A surface that mixes charged, polar and oily groups poses a chemical problem: a binder must cover the oily parts while compensating each polar group for the water it displaces. The target here, an HNH endonuclease from Pseudomonadota, presents such a surface, built from helices and loops. The binder is a nanobody, whose loops CDR1, CDR2 and CDR3 extend from a framework. Nothing was measured in a lab, so every structure and outcome below is a computed prediction.

The target, possibly one domain of a larger protein, is: MAHETDKAIRDHHTNGGGVAADGRYAAVSPESEALPNPRMTSGAVNTGVTQQNLMETICRPGGYTKSIRPPERYTSKLKREQIRAYGYTDTRMYDYEEDHLISLELGGSPDNPKNLWPEPHHVIGGWGSYAKDKLENKLHKMVCHGQISLRQAQQGISGNWIETYKRLIGSTPVEERDRHSHPYG

The starting nanobody is: QVQLVESGGGLVQAGGSLRLSCAASGYTSSIGQFGWFRQAPGKEREGVAAMMVRTGNTLYADSVKGRFTISRDKGKNTVYLQMDSLKPEDTATYYCAADFDESDSIDDYQWGQGTQVTVSS

Predicted starting complex, target first:
Amino acid sequence: MAHETDKAIRDHHTNGGGVAADGRYAAVSPESEALPNPRMTSGAVNTGVTQQNLMETICRPGGYTKSIRPPERYTSKLKREQIRAYGYTDTRMYDYEEDHLISLELGGSPDNPKNLWPEPHHVIGGWGSYAKDKLENKLHKMVCHGQISLRQAQQGISGNWIETYKRLIGSTPVEERDRHSHPYG
Amino acid sequence: QVQLVESGGGLVQAGGSLRLSCAASGYTSSIGQFGWFRQAPGKEREGVAAMMVRTGNTLYADSVKGRFTISRDKGKNTVYLQMDSLKPEDTATYYCAADFDESDSIDDYQWGQGTQVTVSS
Repeated sequence: MAHETDKAIRDHHTNGGGVAADGRYAAVSPESEALPNPRMTSGAVNTGVTQQNLMETICRPGGYTKSIRPPERYTSKLKREQIRAYGYTDTRMYDYEEDHLISLELGGSPDNPKNLWPEPHHVIGGWGSYAKDKLENKLHKMVCHGQISLRQAQQGISGNWIETYKRLIGSTPVEERDRHSHPYG
Repeated sequence: QVQLVESGGGLVQAGGSLRLSCAASGYTSSIGQFGWFRQAPGKEREGVAAMMVRTGNTLYADSVKGRFTISRDKGKNTVYLQMDSLKPEDTATYYCAADFDESDSIDDYQWGQGTQVTVSS
């Protein structure tokens, strides 16, 4: 269970208008804009996924998570409520993706609100959903190839995932090779 | 460039045995998982057996547990499927698949071309 406290997230932010103490994103760091509010979204695990049953679940050849995804009506409703609760001044649904903090492929809870948050599509510095997806895929591969434990992967993604990304992948978030090594992106 | 080549398929009487082999060649990044899949005509491809290479942990479809055994040649990129007590319902094309450590996607298996197994009643 990737249960996080505010200190485990290590957030410093003041990006909310009248909300000075929400603990989100440091004003000077674009990295903090890429992390969820730890009071609302600290992560939650699917207790049906364990170290002992990886091959029957998230490491099952041919896929696993398709059958456990929540309905769109649920995630859309939750996203709308969370946009308000997060204090975002931009309330347009289109500007956010409802994201699992611990991905389904890492044994995250599919529908626990503590594992879901409205991730902005545009995060300065490139620490957006593409970078997080890269880390999630890397961690899943490591778990399913026996290189790390499930718990290690869940802790790495639910804590400061940007620090985990820098440790495992590299210091810059967006894969420049896709956009800059190929002119048409 | 990576190639997986299955062999060992054929026609066998019910109750008999076959041993399938899958040799991997081409690119040599480490293989983290091997799998065997099968597809009968008109049916979806289904997983039969899989192995997490580093731990030796295996998974079998319920329909083959106790009858089929996945194994690998230590030090080579070759995997086997020993099929015992074969039944007509095991008739299918059998595919070997490998998931490499450096793959960019969760489901980026490299697949062989398949080998036919036919079990006569």

Numbering runs sequentially along each chain and follows no antibody scheme. Each round mutates the baseline, the best design so far, and is compared with it.

What follows from R to L at position 54 in CDR2, together with D to L at position 99 in CDR3? Predicted affinity falls sharply. In the baseline, binder R54 hydrogen-bonds to the backbone of target H145 and lies against target Q147. Binder D99 forms a salt bridge with target K141 and a hydrogen bond with H145, packing against both. Leucine side chains can make none of these polar bonds, a plausible cause, although the variant has no reliable placement on the target to inspect.

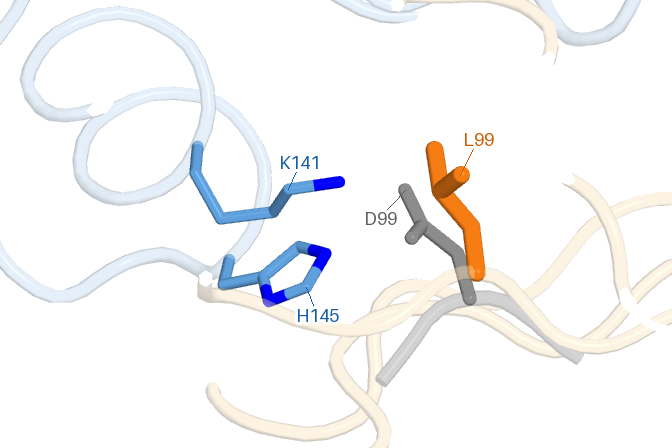
D to L at position 99 is overlaid on the baseline pose by target K141 and H145, with the old side chain gray, the new one orange and target residues blue. Throughout, dashed lines are the polar contacts of just the one model drawn; some don't hold up in repeat predictions, and the text doesn't count them.

How does the nanobody fare with N to L at position 57 in CDR2 and Y to E at position 109 in CDR3? It is expected to be a much weaker binder, and its position becomes uncertain. Binder N57 only grazes target M55, and binder Y109 only grazes target P61, so the old contacts hardly explain the loss. A charge beside the nonpolar proline ring may be unwelcome.

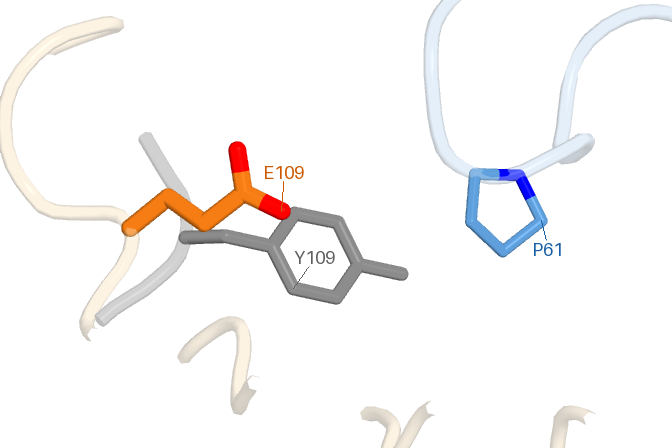
Y to E at position 109 is overlaid on the baseline pose near target P61.

What if both mutations lie in CDR2, R to L at position 54 and L to R at position 59? The pair is predicted to be highly damaging, leaving no dependable pose. The bond from binder R54 to the target backbone is again impossible, and binder L59, which rests on target M55 and E56, gives way to a long, charged side chain. Arginine might seem a good partner for E56, but no such benefit is evident.

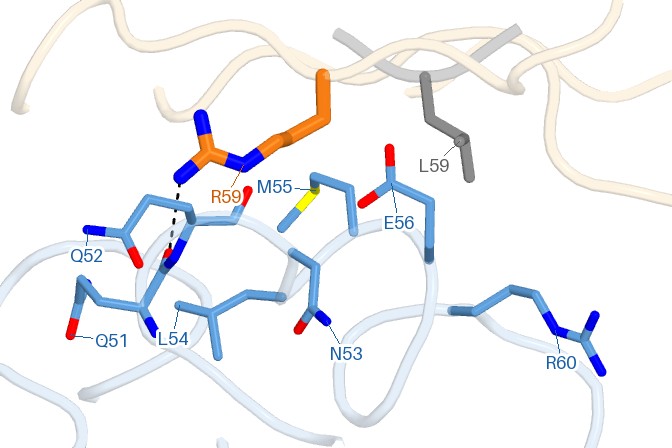
L to R at position 59 is shown with target Q51 through E56 and R60.

Now consider R to I at position 54 with D to E at position 99: what happens? Predicted affinity is far lower, and the complex cannot be placed with confidence. Glutamate keeps the charge that binder D99 offers target K141 but carries it one carbon farther out, which could spoil the fit against target H145. Isoleucine also removes the polar tip of binder R54, so extra length alone cannot be blamed.

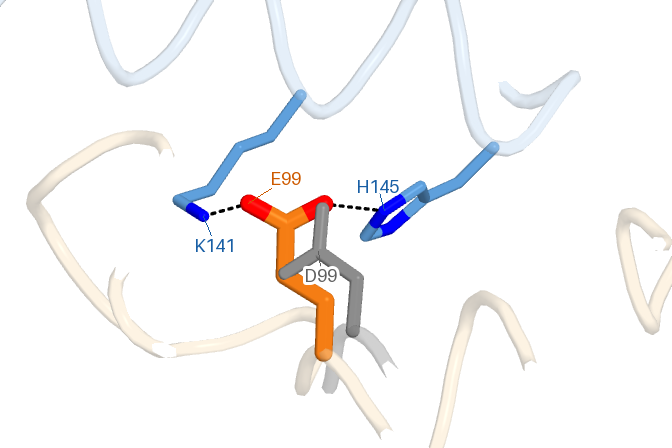
D to E at position 99 is shown by target K141 and H145.

Within CDR3, what is the effect of D to T at position 101 and I to L at position 106? Predicted affinity drops steeply, with no trustworthy pose. Binder D101 hydrogen-bonds to target H145, and binder I106 packs against target E105 and H140. Threonine is uncharged and leucine branches at a different carbon, so either could upset a close fit despite looking conservative.

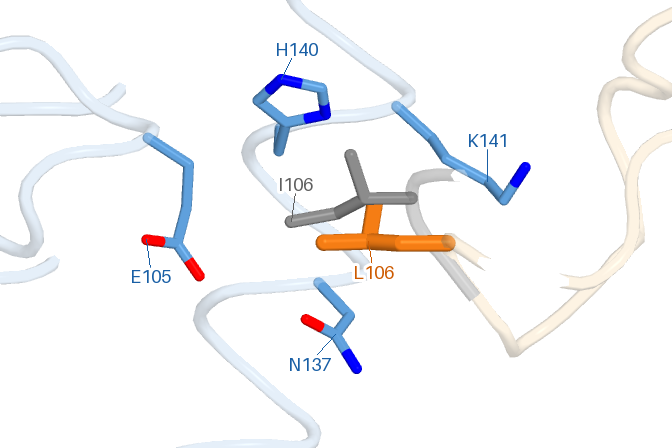
I to L at position 106 is shown among target E105, N137, H140 and K141.

What comes of G to Y at position 32 in CDR1, paired with D to Q at position 99? The variant is expected to bind far more weakly, and its placement is unclear. Binder G32 just brushes target H145, and a large ring there may crowd the loop. Glutamine can hydrogen-bond, but lacks the charge with which binder D99 pairs with target K141.

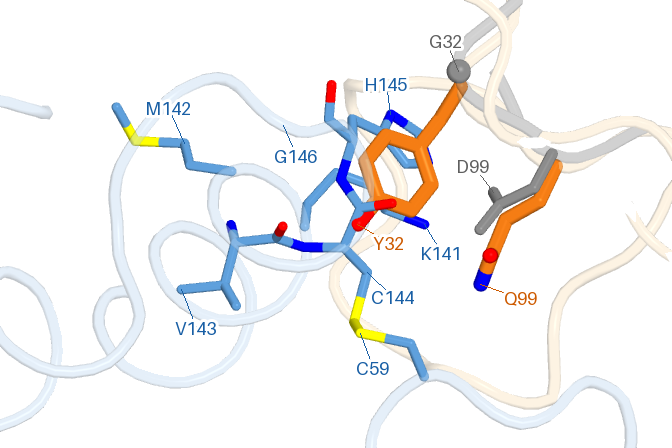
G to Y at position 32 and D to Q at position 99 are overlaid on the baseline pose near target C59 and K141 through G146.

Suppose neighbors in CDR3 change together, D to T at position 99 and F to D at position 100: what then? Predicted affinity is much lower, and no convincing pose emerges. The negative charge moves one step along the loop, to where binder F100 has only marginal contact with target K141 and H145. An acid there apparently cannot rescue the design, perhaps because a salt bridge needs the right direction as well as proximity.

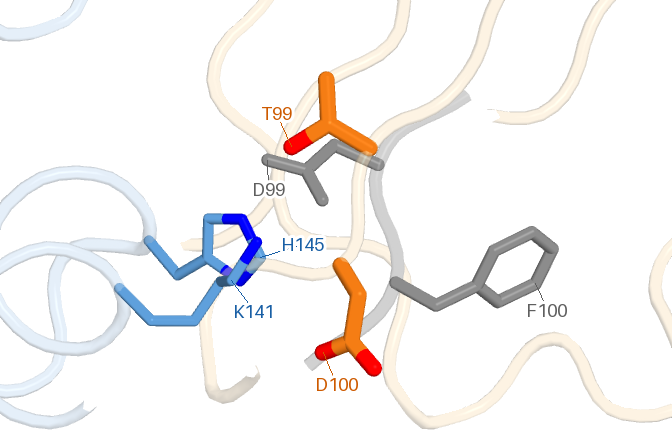
D to T at position 99 and F to D at position 100 are overlaid on the baseline pose by target K141 and H145.

What about G to R at position 32 alongside D to T at position 99? This is predicted to be severely damaging, again without a credible placement. The binder loses the acid facing target K141 and gains a bulky positive group near target H145. Both could plausibly hurt beside a lysine-bearing helix.

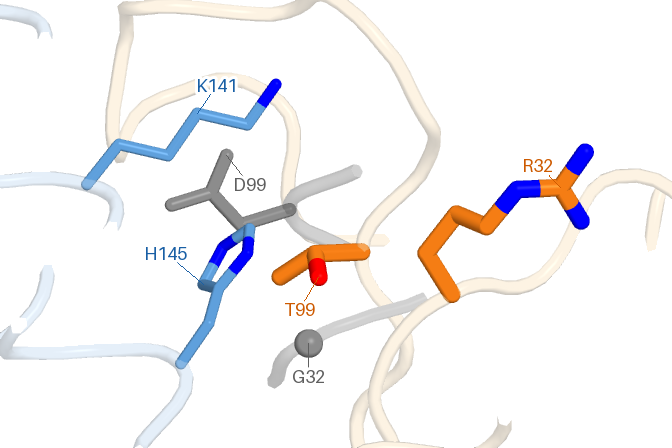
D to T at position 99 and G to R at position 32 are shown with target K141 and H145.

How do F to P at position 100 and Y to W at position 109, both in CDR3, affect the design? They are predicted to be tolerated, with affinity about unchanged. Binder P100 skims target K141 and H145 as the phenylalanine did, suggesting that the aromatic ring is dispensable. Binder W109 packs on target P61 more fully than the tyrosine, but without a net gain. The starting design remains the baseline.

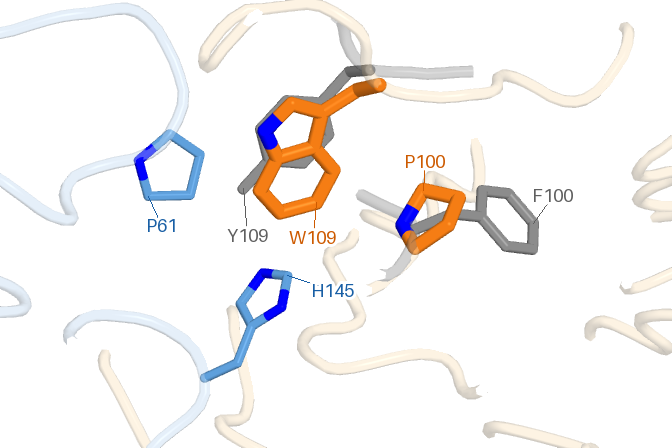
Y to W at position 109 and F to P at position 100 are shown with target P61 and H145.

What results from D to L at position 101 and S to W at position 103, also in CDR3? A much weaker binder is expected, with no settled pose. Binder D101 hydrogen-bonds to target H145, and binder S103 to target K141. Large hydrophobic replacements may cover these polar target groups without satisfying them.

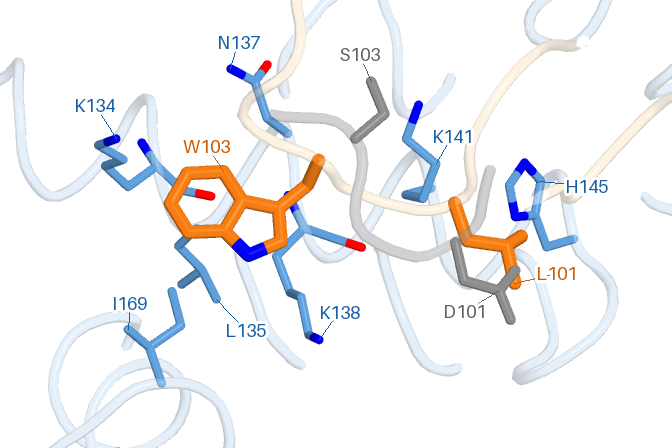
D to L at position 101 and S to W at position 103 are overlaid on the baseline pose near target K138, K141 and H145.

How does R to S at position 54 combine with D to T at position 99? Predicted affinity falls a long way, and the pose is unresolved. Both replacements are polar, but serine lacks the reach of binder R54 toward target H145, and threonine cannot form a salt bridge with target K141. Every replacement of binder D99 has accompanied a large loss, though never as a lone mutation.

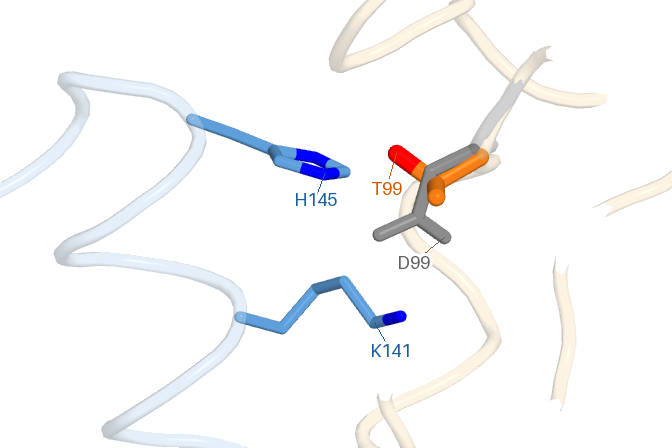
D to T at position 99 is overlaid on the baseline pose by target K141 and H145.

In CDR2, what do A to M at position 50 and M to G at position 52 do? Predicted affinity rises, and the pair enters the baseline. Before, binder A50 packs on target P61 and binder M52 on target M55, C144 and H145. Afterward, M50 takes over the contact with M55, while G52 scarcely reaches H145.

The nanobody shifts, perhaps because the bulk at position 52 is gone. Binder Q33 now packs on target H145, binder N57 hydrogen-bonds to the backbone of target G146, and binder E102 forms a salt bridge with target K138. Binder L59 loses its packing and binder R54 its backbone bond, so that bond is evidently not essential in this pose.

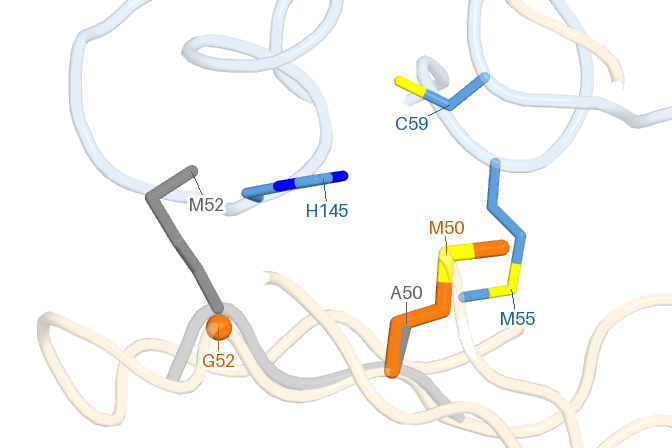
A to M at position 50 and M to G at position 52 are shown with target M55, C59 and H145, the old binder overlaid on the new pose.

What happens with I to K at position 106 and D to M at position 107 in CDR3? The result is expected to be a stronger binder and becomes the baseline. Binder I106 lay against target E105, N137 and H140, whereas K106 keeps N137 and bonds to target K141 through its backbone. Binder D107 packed on target P61 and hydrogen-bonded to the backbone of target G62. M107 instead lies across target H140, K141, C144 and H145, where a flexible, nonpolar chain probably suits the rings and the lysine's hydrocarbon stem.

Nearby, binder S105 gains a hydrogen bond to K141 as binder S103 loses its own. S103 settles on target K138 and binder D104 on target K134, while the salt bridge from binder E102 disappears. Neither mutation can take the credit alone.

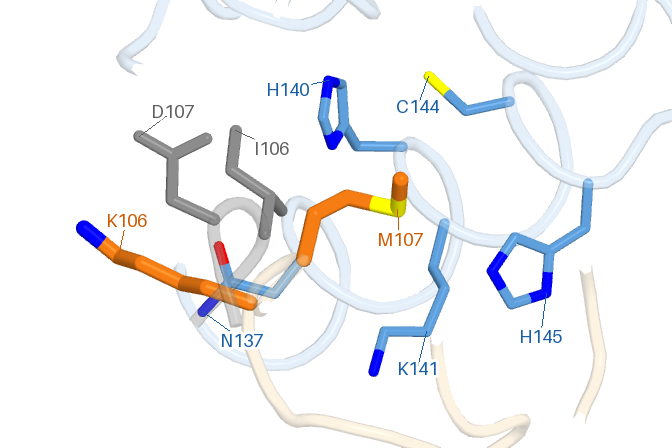
I to K at position 106 and D to M at position 107 are shown with target N137, H140, K141, C144 and H145, the old binder overlaid on the new pose.

In the same loop, what is the effect of S to D at position 103 and M to E at position 107? Predicted affinity is lower, so neither is kept. Binder D103 packs on target K138 as the serine did, without forming a salt bridge. Binder E107 only grazes target G63, H140 and K141, giving up the methionine's broad packing. Binder D104 and S105 also lose their contacts with target K134 and K141. Nearby lysines seem insufficient reason to add acids.

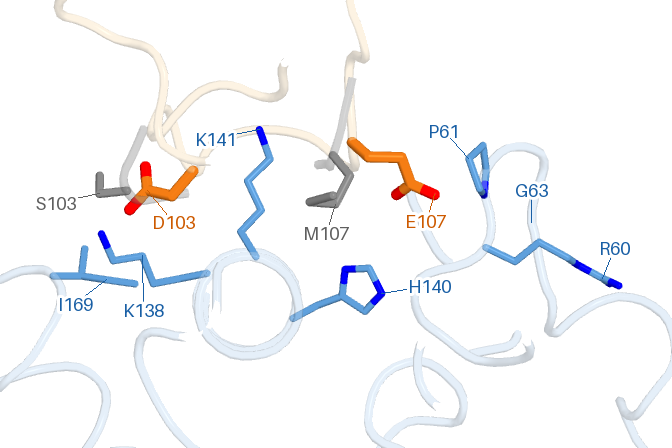
S to D at position 103 and M to E at position 107 are shown near target G63, K138, H140 and K141.

What follows from Q to L at position 33 in CDR1 and L to H at position 59 in CDR2? The pair is predicted to be advantageous and is carried forward. Binder L33 keeps the glutamine's packing on target H145 but loses its hydrogen bond to the backbone of target C144. Binder L59 is by now back against target M55. H59 preserves that contact, packs on target Q52 and hydrogen-bonds to its backbone, as a compact polar ring is suited to do. Binder Y109 also gains a bond to the backbone of target C59, while binder S103 leaves target K138. Each mutation's share is unknown.

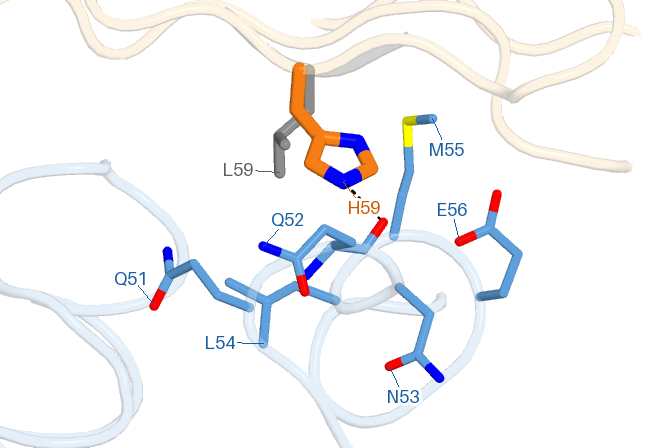
L to H at position 59 is shown with target Q51 through E56.

Within CDR1, what comes of G to H at position 32 and L to Q at position 33? Predicted affinity is far lower, and the baseline stands. Binder H32, like the glycine, hardly meets target H145. Binder Q33 still packs on H145 and restores the bond to target C144, and binder D104 gains a salt bridge with target K134, while binder Y109 loses its bond to target C59. These contacts explain little. Since earlier baselines carried Q33, suspicion leans toward the loss of glycine, whose backbone freedom the loop may need.

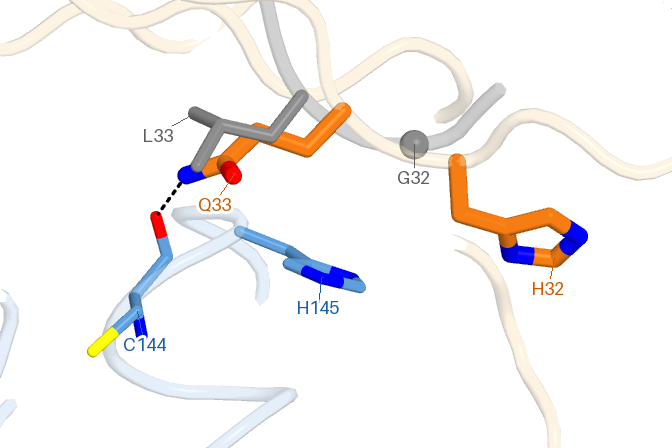
G to H at position 32 and L to Q at position 33 are shown by target C144 and H145.

How does the design respond to T to F at position 55 in CDR2 and Y to S at position 109 in CDR3? It is expected to be a much weaker binder, so both are discarded. Binder T55 hydrogen-bonds to the backbone of target G146, whereas F55 merely packs on target Q147. Binder S109 still touches target P61 but lacks the tyrosine's bond to the backbone of target C59.

Binder N57 and S105 lose their hydrogen bonds too, and binder M107 leaves target H145. New contacts from binder L33 to target C144 and binder R45 to target R60 apparently cannot compensate.

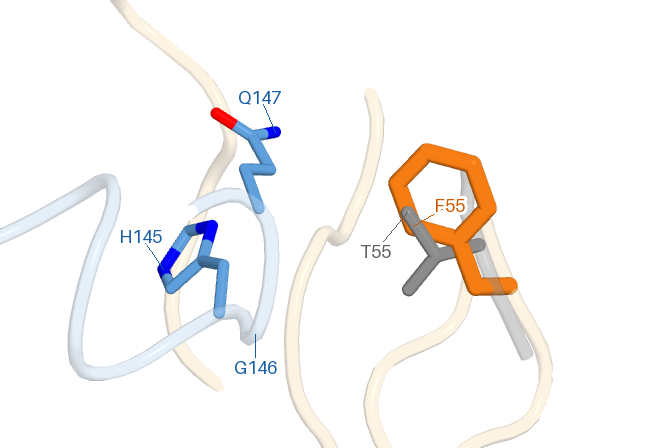
T to F at position 55 is shown by target H145, G146 and Q147.

What is the effect of G to S at position 32 in CDR1 with M to H at position 107 in CDR3? Predicted affinity falls sharply, and the baseline is retained. Binder S32 packs on and hydrogen-bonds to target H145, which glycine only brushed. Binder H107 abandons the methionine's patch on the target helix, packing on target P61 and G63 and bonding to target E105 and the backbone of target R60.

Binder F100 and E102 lose their backbone bonds to target K141, and binder D104 leaves target K134. Binder S103 and S105 make new bonds to K141, and binder D101 to target Q147, yet these seem a poor exchange for the original arrangement.

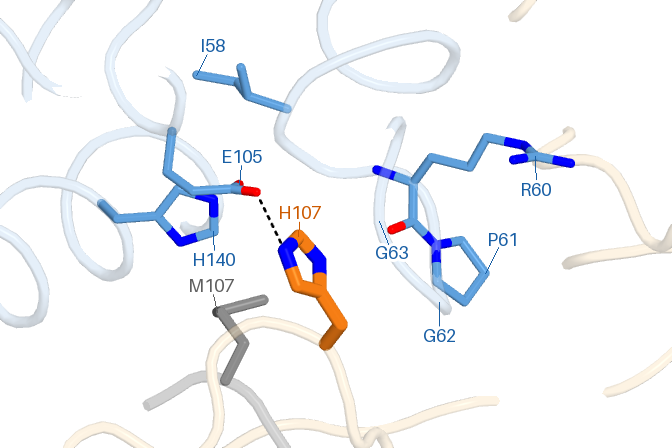
M to H at position 107 is shown near target R60, P61, G63, E105 and H140, the old binder overlaid on the new pose.

The best design overall is therefore the baseline carrying L33, M50, G52, H59, K106 and M107. Its predicted affinity is far higher than the starting nanobody's, and its interface is modelled with confidence.

Its sequence is: QVQLVESGGGLVQAGGSLRLSCAASGYTSSIGLFGWFRQAPGKEREGVAMMGVRTGNTHYADSVKGRFTISRDKGKNTVYLQMDSLKPEDTATYYCAADFDESDSKMDYQWGQGTQVTVSS

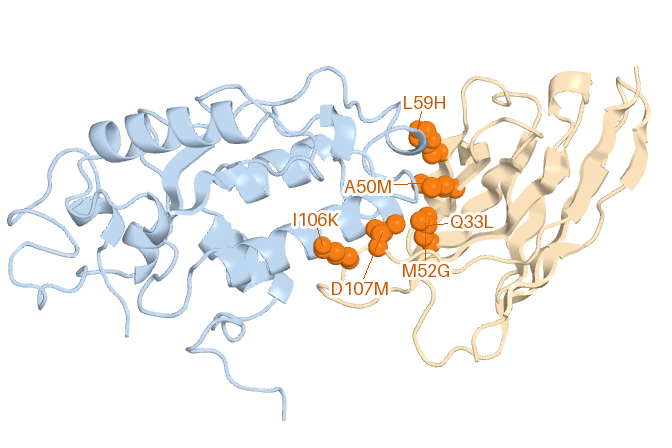
The whole final complex is shown with the target pale blue, the binder pale orange and side chains that differ from the start as orange spheres.

What does this target want from a binder? Mutations always came in pairs, so preferences at single positions are inferences. The predictions favor an interface centered on target K141 and H145, with a short acid at binder position 99 engaging both. The CDR3 backbone and binder S105 supply further hydrogen bonds to K141. They also favor nonpolar cover, with binder M107 across target H140, K141, C144 and H145, binder L33 on H145, and binder M50, paired with G52, on target M55.

Around this center, the favored design offers polar side chains to the target's loop backbones: binder T55 and N57 to G146, binder H59 to Q52, and binder Y109 to C59. Aromatic binder residues F37, Y109 and W111 pack on target P61, and the framework's E44 pairs with target R60. The predictions argue against replacing binder D99 or G32, putting glutamate or histidine at position 107, giving up the aromatic ring at position 109, or trading a hydrogen-bonding side chain at positions 55, 101 or 103 for hydrophobic bulk.